Side-chain replacements in a nanobody against a RING-type domain-containing protein

The target was a RING-type domain-containing protein from Bacteroidota, possibly a single domain of it: MSQKFVECGQHGKQEMALICTHLAHSVSGDTPLGFHEHDEGDMGRPDAWCDQCNMVLDKAETEDELDEWFTSCDHKIVCVNCWDEVKIQNINTSDE

The starting nanobody, numbered sequentially along its chain like the target, was: EVQLQASGGGLVQAGGSLRLSCAASGSSFIVLYMAWYRQSPGKERELVAKSYRIGTIVADSVKGRFTISNDAAKNTVDLQMNSLKPEDTAVYYCNARVLIAYYGGNERENVWGQGTQVTVSS

Predicted starting complex, target first:
């Protein structure tokens, strides 16, 4: 089974994860964007996207609409440590 | 560079079944979706089925007869073709949309496999 790795500026060589562009550019201290996960079982972290991307996905039924979701998300590869940091930054734990 | 390897075509009697398989290989990539298209002589290539990481689309002409499934850990997609009809005779092409990691960024690529002939005799 092939391993999937990325060179991260902060964390060095790490396994890959996939997140939407909005999560990839999120800033600590800003309003959390939401964090939705989908695990295919192929990597050490689920795919993730923000609330806005999730609203687009919920309405998508056709090939064209799913392709629009992929375009809107503009998915980015990050390392698994960056994935963990992004989750912490964007989960709204005060609403539990 | 990402490459696709497809297999599983052949000759079958009407009402029979075939299973097509396609695998993506390369380094430092993630498959965003994989799809099967088909093309009969003199006709345009048409989508048969498409598997995103979050769901699938199946063309109306084959809905209920064909099933697409993936194994994301192996970067493979399969097309199970049941209740085959002579109209399903075509060259079937595997297609993938991939995201490749480079230092400082990501790049999207659209990759096609070689076709595999499916022939359904009456």
């Amino acid at each position: 089974m092939s391993q999937k790795f990325v060179e991260c500026g902060q964390h060095g060589k790490q396994e890959m994860a996939l997140i939407c562009t909005h999560l990839a550019h999120s800033v600590s201290g800003d309003t959390p964007l939401g964090f939705h996960e989908h695990d295919e079982g192929d990597m050490g972290r689920p795919d993730a996207w923000c609330d806005q991307c999730n609203m687009v996905l919920d309405k998508a039924e056709t090939e064209d609409e799913l392709d629009e979701w992929f375009t809107s998300c503009d998915h980015k590869i990050v390392c698994v440590n960056c994935w963990d940091e992004v989750k912490i930054q964007n989960i709204n734990t005060s609403d539990e | 560079e990402v490459q696709l390897q497809a297999s599983g075509g052949g000759l079958v009697q009407a009402g029979g079944s075939l299973r097509l398989s396609c695998a993506a290989s390369g380094s430092s990539f993630i498959v965003l979706y994989m799809a099967w298209y088909r093309q009969s002589p003199g006709k345009e290539r048409e989508l048969v089925a498409k598997s995103y990481r979050i769901g699938t689309i199946v063309a109306d002409s084959v809905k209920g007869r064909f099933t697409i499934s993936n194994d994301a850990a192996k970067n493979t997609v399969d097309l199970q073709m049941n209740s085959l009809k002579p109209e399903d005779t075509a060259v079937y092409y595997c297609n993938a949309r991939v995201l490749i990691a480079y230092y400082g960024g990501n790049e999207r690529e659209n990759v096609w496999g070689q076709g595999t002939q499916v022939t359904v005799s009456s």

All structures and binding outcomes here were computed predictions, and none was tested by experiment.

Step 1 made the replacements Y52W in the nanobody's CDR2 loop and N106W in CDR3, and the result was expected to be a much weaker binder than the start. Binder Tyr52 had rested against the target's helical residues Leu66 and Phe70 and hydrogen-bonded to its Asp67. Binder Asn106 had touched target Ile77 and hydrogen-bonded to its backbone. With two tryptophans, the nanobody could not be placed reliably, perhaps because one or both rings were too bulky.

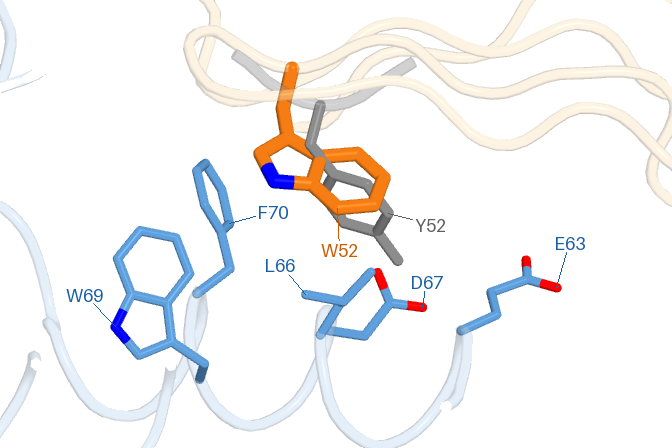
Y52W near target Glu63, Leu66, Asp67 and Phe70, with the old side chain gray, the new one orange and target residues blue. The close-ups each come from a single predicted structure, whose polar contacts are dashed; the text goes by what most predictions agree on, which may be fewer bonds.

Step 2 paired Y52M with A101L in CDR3, again giving what was expected to be a far weaker binder. Binder Met52 still touched target Leu66 and Phe70 but lacked the hydrogen bond to Asp67. Binder Leu101 reached target Met16 as well as Ile77, while contacts with target Glu7, Leu18 and Lys76 disappeared elsewhere. Nonpolar contact alone may have been insufficient at position 52, though either replacement could have been responsible.

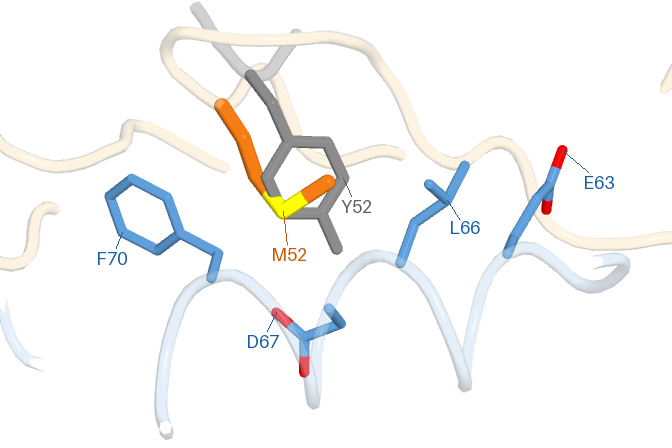
Y52M beside target Glu63, Leu66, Asp67 and Phe70.

With Y52D and N106R, the design in step 3 was expected to be a much weaker binder. No dependable complex emerged. Aspartate removed the ring that had met target Leu66 and Phe70 and would have brought negative charge near target Asp67, a plausible penalty that could not be separated from the arginine's effect.

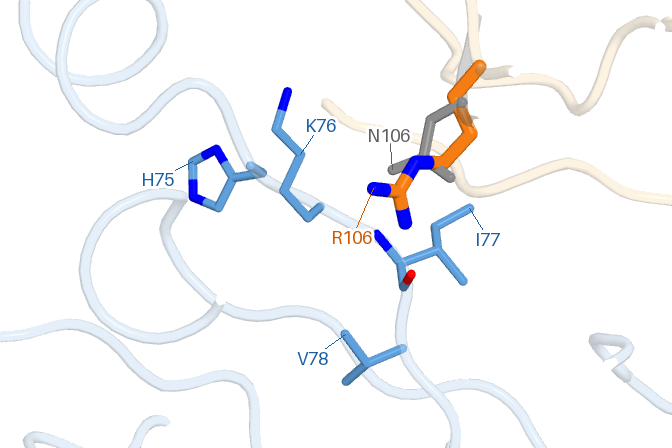
N106R, overlaid on the earlier design's pose, near target His75, Lys76, Ile77 and Val78.

Step 4 combined I54V in CDR2 with L99I in CDR3. This design was expected to be a stronger binder and replaced the start as the current lead. Binder Val54, one carbon smaller than isoleucine, occupied the same largely nonpolar pocket of target His38, Trp49, Leu57 and Trp69. Binder Ile99 likewise kept target Lys76 and Ile77, and binder Leu32 newly touched target His75. A subtly better fit was possible, but such similar contacts did little to explain the gain.

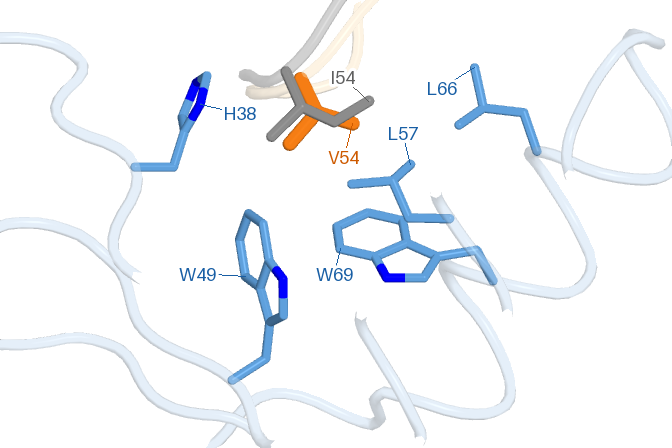
I54V among target His38, Trp49, Leu57 and Trp69.

Step 5 tried I30Y in CDR1 with Y52F, and a far weaker binder was expected. Binder Ile30 had nestled among target Met16, Leu18, Met43 and Ile77, a nonpolar patch suited to an aliphatic side chain. Tyrosine may have crowded it, while phenylalanine at binder position 52 lacked the hydroxyl for bonding to target Asp67. The variant had no trustworthy placement against which to check either idea.

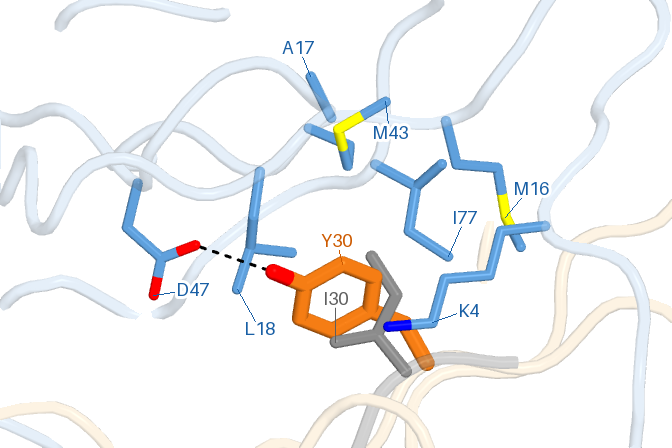
I30Y among target Met16, Leu18, Met43 and Ile77.

In step 6, the CDR2 replacements K50E and G55P produced a design expected to be a much weaker binder. Binder Lys50 had formed a salt bridge with target Asp67, whereas Glu50 sat near the similarly charged target Glu63. Binder Pro55 gained contact with target Leu57, and binder Arg97 took up a bridge to Asp67, but other contacts with target Glu63 and Phe70 were lost. Repulsion from this acidic helix was a likely contributor, although proline might also have strained the loop.

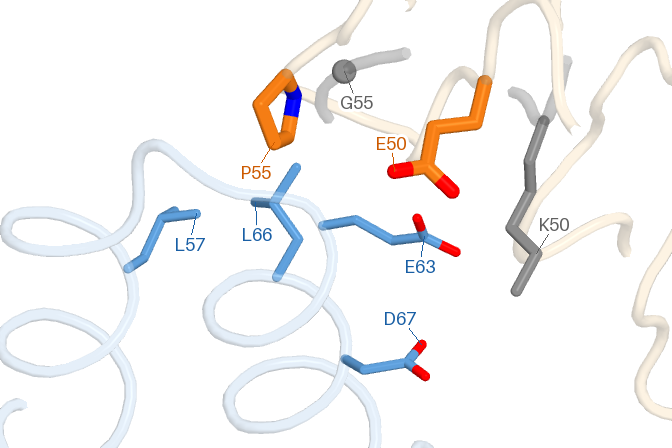
K50E and G55P near target Leu57, Glu63, Leu66 and Asp67.

Step 7 introduced R53H and V54W in CDR2, and this variant too was expected to be a far weaker binder. Binder Arg53 had made salt bridges to target Asp42 and Asp47, touched Glu40 and hydrogen-bonded through its own backbone to target His38. The shorter, mostly neutral histidine kept only Asp47 as a partner. Binder Trp54 lost target Trp49 and Trp69 and met Leu66 instead, suggesting a poor fit in the pocket.

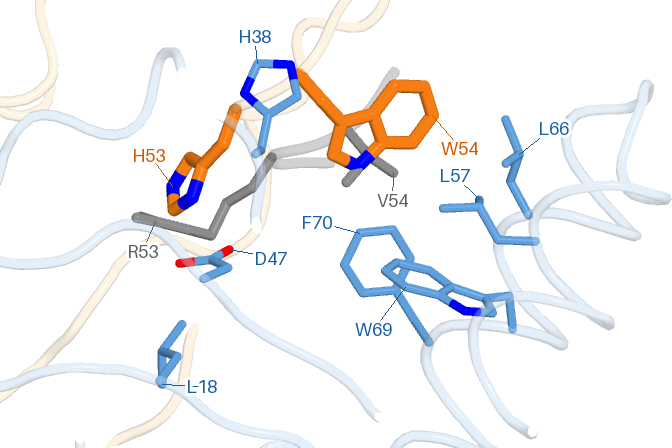
R53H and V54W with target His38, Asp47, Leu57, Leu66 and Trp69.

Step 8 brought together Y52N, A101W and N106V. The expectation was a much weaker binder, and its position on the target was uncertain. The replacements removed the binder's Tyr52 ring, added bulk where its Ala101 had touched target Val6 and Ile77, and left side chain 106 unable to hydrogen-bond. Any of these could have mattered.

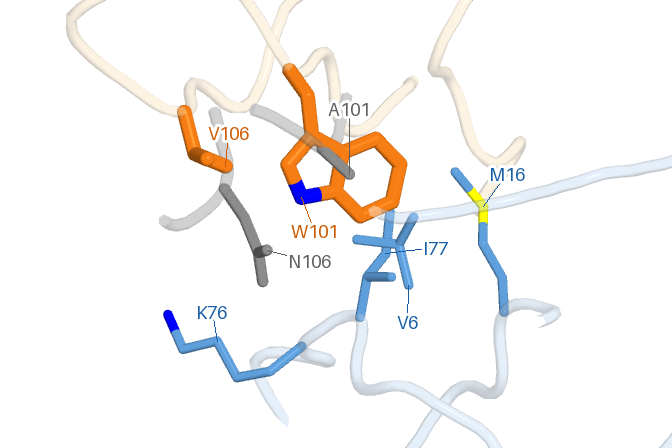
A101W and N106V, overlaid on the earlier design's pose, near target Val6, Met16, Lys76 and Ile77.

In step 9, L32W in CDR1 and A101L gave a design expected to be a weaker binder. Binder Trp32 kept target Phe70 and His75 but exchanged Leu18 for Trp69, and binder Leu101 exchanged target Val6 for Met16. New contacts appeared with target Glu63 and Phe70, yet binder Asn106 lost its hydrogen bond to target Ile77. The larger side chains seemed to rearrange the interface without improving its fit.

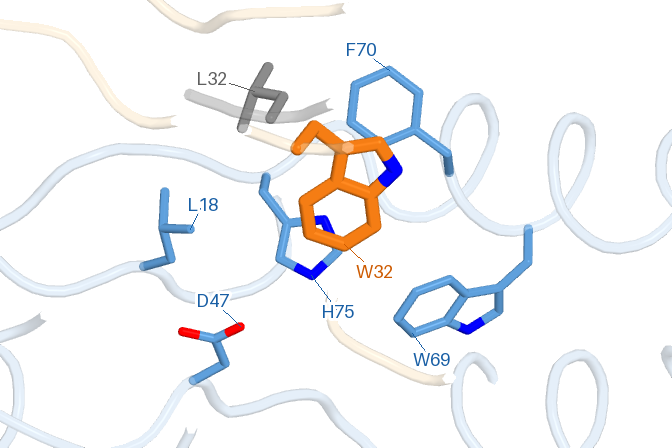
L32W among target Leu18, Trp69, Phe70 and His75.

Step 10 altered two neighbors through Y52V and R53Y, and the variant was expected to be a far weaker binder. No reliable binding arrangement was found. Valine probably could not cover target Leu66 and Phe70 as the ring had, and tyrosine offered no positive charge to target Asp42 and Asp47.

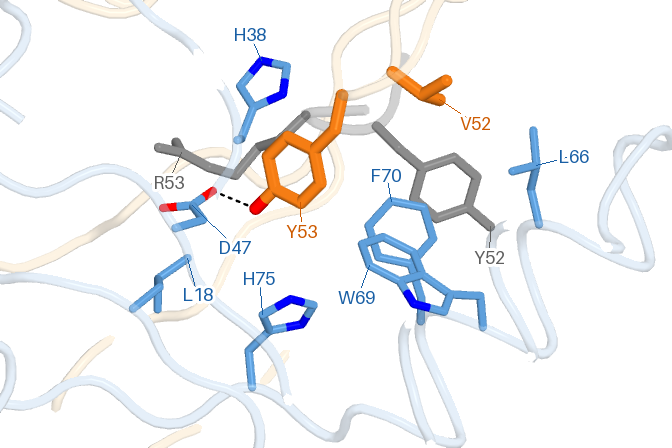
Y52V and R53Y near target His38, Asp47, Leu66 and Phe70.

Step 11 made Y33R in CDR1, I57Y in CDR2 and I99L, leaving predicted binding about the same. Binder Arg33 touched target Phe70 as tyrosine had. Binder Tyr57 kept target Glu63 but lost Leu66, while binder Leu99 added target His75 to Lys76 and Ile77. These positions appeared tolerant, unless opposing effects had cancelled, and the step 4 design remained the current lead.

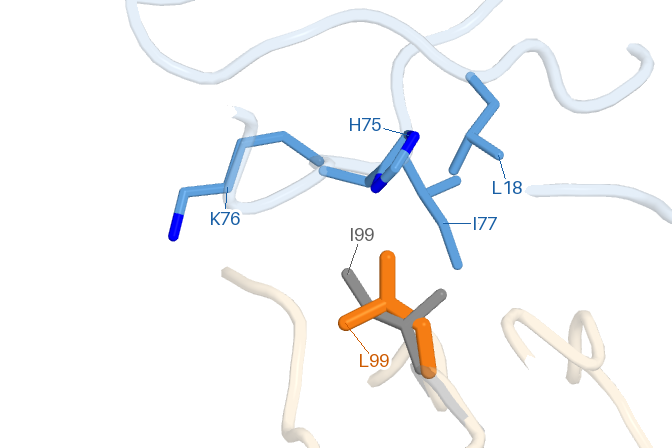
I99L beside target Leu18, His75, Lys76 and Ile77.

A weaker binder was expected from step 12, which joined V54L to R108H in CDR3. Binder Leu54 lost target Trp49 and Leu57 and met Leu66 and Phe70 instead. Binder Arg108 had formed a salt bridge with target Asp74 and a hydrogen bond to the backbone of target His75, but histidine only grazed them. Both the shifted packing and the lost charge were plausible costs.

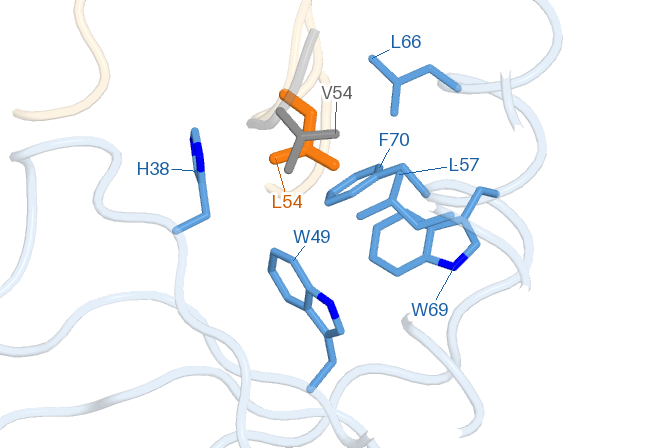
V54L among target His38, Trp49, Leu57, Leu66, Trp69 and Phe70.

Step 13 combined S28N in CDR1 with G55A and R108K. The result was expected to be a stronger binder and became the current lead. Where binder Ser28 had only brushed target Phe5 and Met16, Asn28 hydrogen-bonded to the backbone of the first and lay against the second. Binder Ala55 reached target Leu66, whereas glycine had made no steady contact. Binder Lys108 preserved the bonds to target Asp74 and His75, despite lying near the positive target Lys76. The added contacts may have supplied the gain, but no replacement was tested alone.

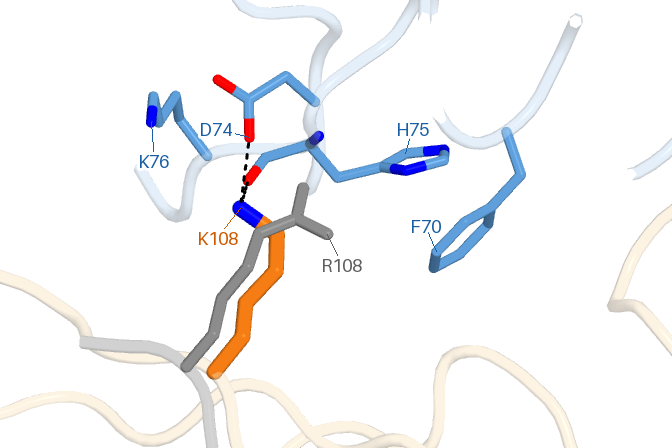
R108K near target Phe70, Asp74, His75 and Lys76.

Step 14 made I57F and N106Q, and because this design was expected to be a stronger binder, both were carried forward. Binder Phe57 kept target Glu63 but gave up Thr62 and Leu66. Binder Gln106, a longer amide, retained the backbone hydrogen bond and packing with target Ile77. Meanwhile, binder Tyr52 switched its hydrogen bond from target Asp67 to Glu63, and binder Lys50 lost its bridge to Asp67. The contacts gave no clear reason for the improvement.

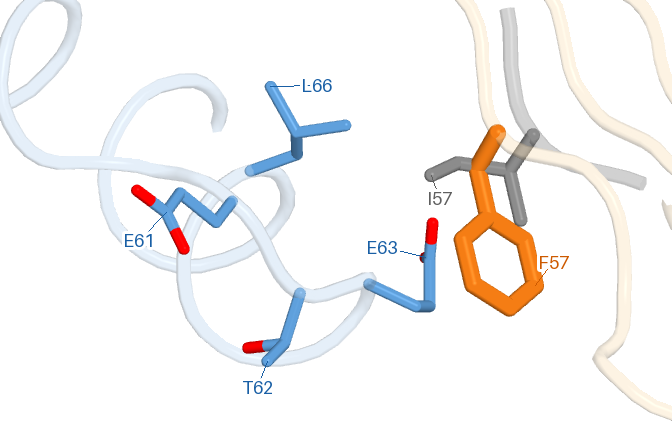
I57F beside target Glu61, Thr62, Glu63 and Leu66.

With N28F and V54Y, step 15 yielded what was expected to be a much weaker binder. Binder Phe28 lost the hydrogen bond to target Phe5 and hardly met the surface, and neighboring Phe29 lost its backbone bond to target Lys4. Binder Tyr54 kept valine's partners, added target Asp47 and hydrogen-bonded to target His75. Those additions may have been outweighed by the loosened CDR1 or by crowding in the pocket.

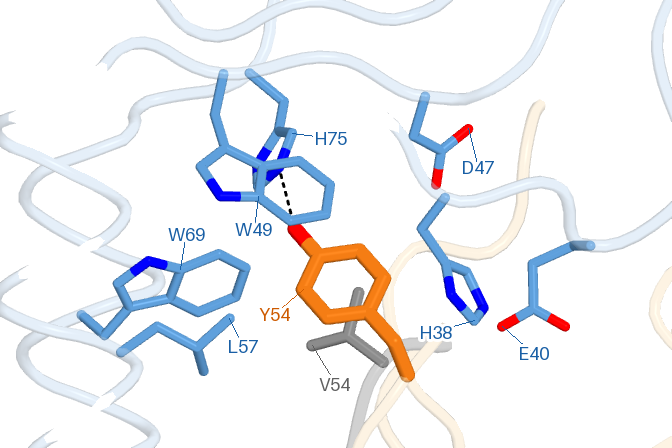
V54Y among target His38, Asp47, Trp49, Leu57, Trp69 and His75.

Step 16 placed F29G and Y33K in CDR1, and expected binding was essentially unchanged, so neither was kept. Binder Gly29 maintained the hydrogen bond to target Lys4, which needed only the binder's backbone. Binder Lys33 still touched target Phe70 and added a salt bridge to Asp67. Binder Lys50 and Tyr52 also returned to target Asp67, while contacts with target Glu63, Leu66 and Glu40 were lost, possibly offsetting the gains.

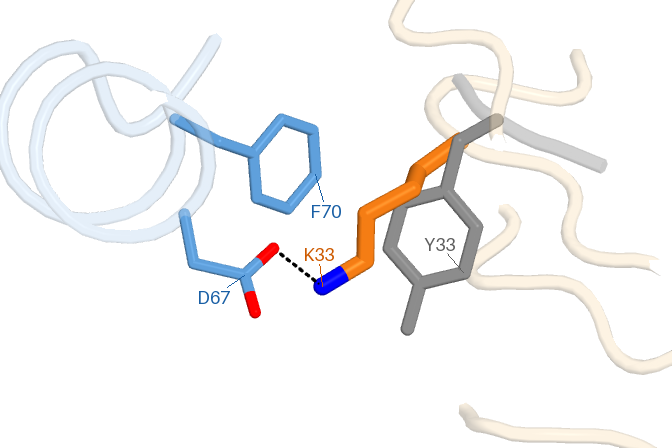
Y33K beside target Asp67 and Phe70.

The best design came from step 14 and carried S28N, I54V, G55A, I57F, L99I, N106Q and R108K. It was expected to be a much stronger binder than the start, with a confidently predicted interface. Its sequence was: EVQLQASGGGLVQAGGSLRLSCAASGSNFIVLYMAWYRQSPGKERELVAKSYRVATFVADSVKGRFTISNDAAKNTVDLQMNSLKPEDTAVYYCNARVIIAYYGGQEKENVWGQGTQVTVSS

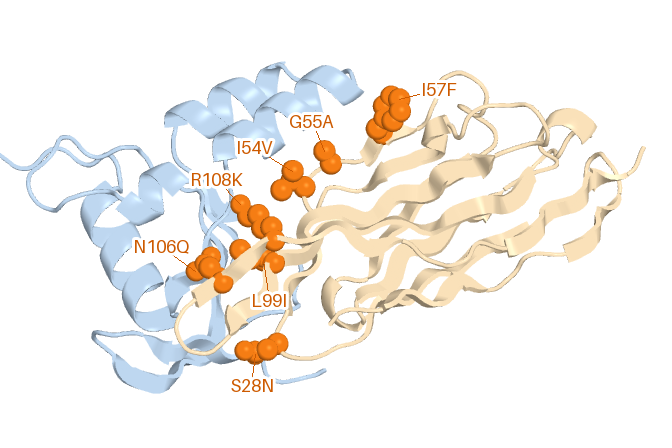
The whole final complex, with the target pale blue, the binder pale orange and side chains that differ from the start as orange spheres.

Against this target, the predictions favored a binder with Tyr52 lying on the target's Leu66 and Phe70 and offering its hydroxyl to a nearby acid. Every variant that replaced it fared far worse, though always with other replacements present. They also favored positive side chains facing acidic ones: binder Lys50 near target Glu63 or Asp67, binder Arg53 at target Asp42 and Asp47, and lysine or arginine at binder position 108 for target Asp74.

At the nonpolar patches, the preferred binder residues were aliphatic: Ile30, Leu32, Val54, Ala55 and isoleucine or leucine at 99. Amides at binder positions 28 and 106 suited the backbone of target Phe5 and Ile77, while binder positions 29, 33 and 57 appeared more permissive. With the caution that replacements were always tested in groups, the predictions favored avoiding acidic side chains opposite the acidic helix, loss of positive charge at binder positions 53 and 108, and large aromatic rings at 28, 30, 32, 54, 101 and 106.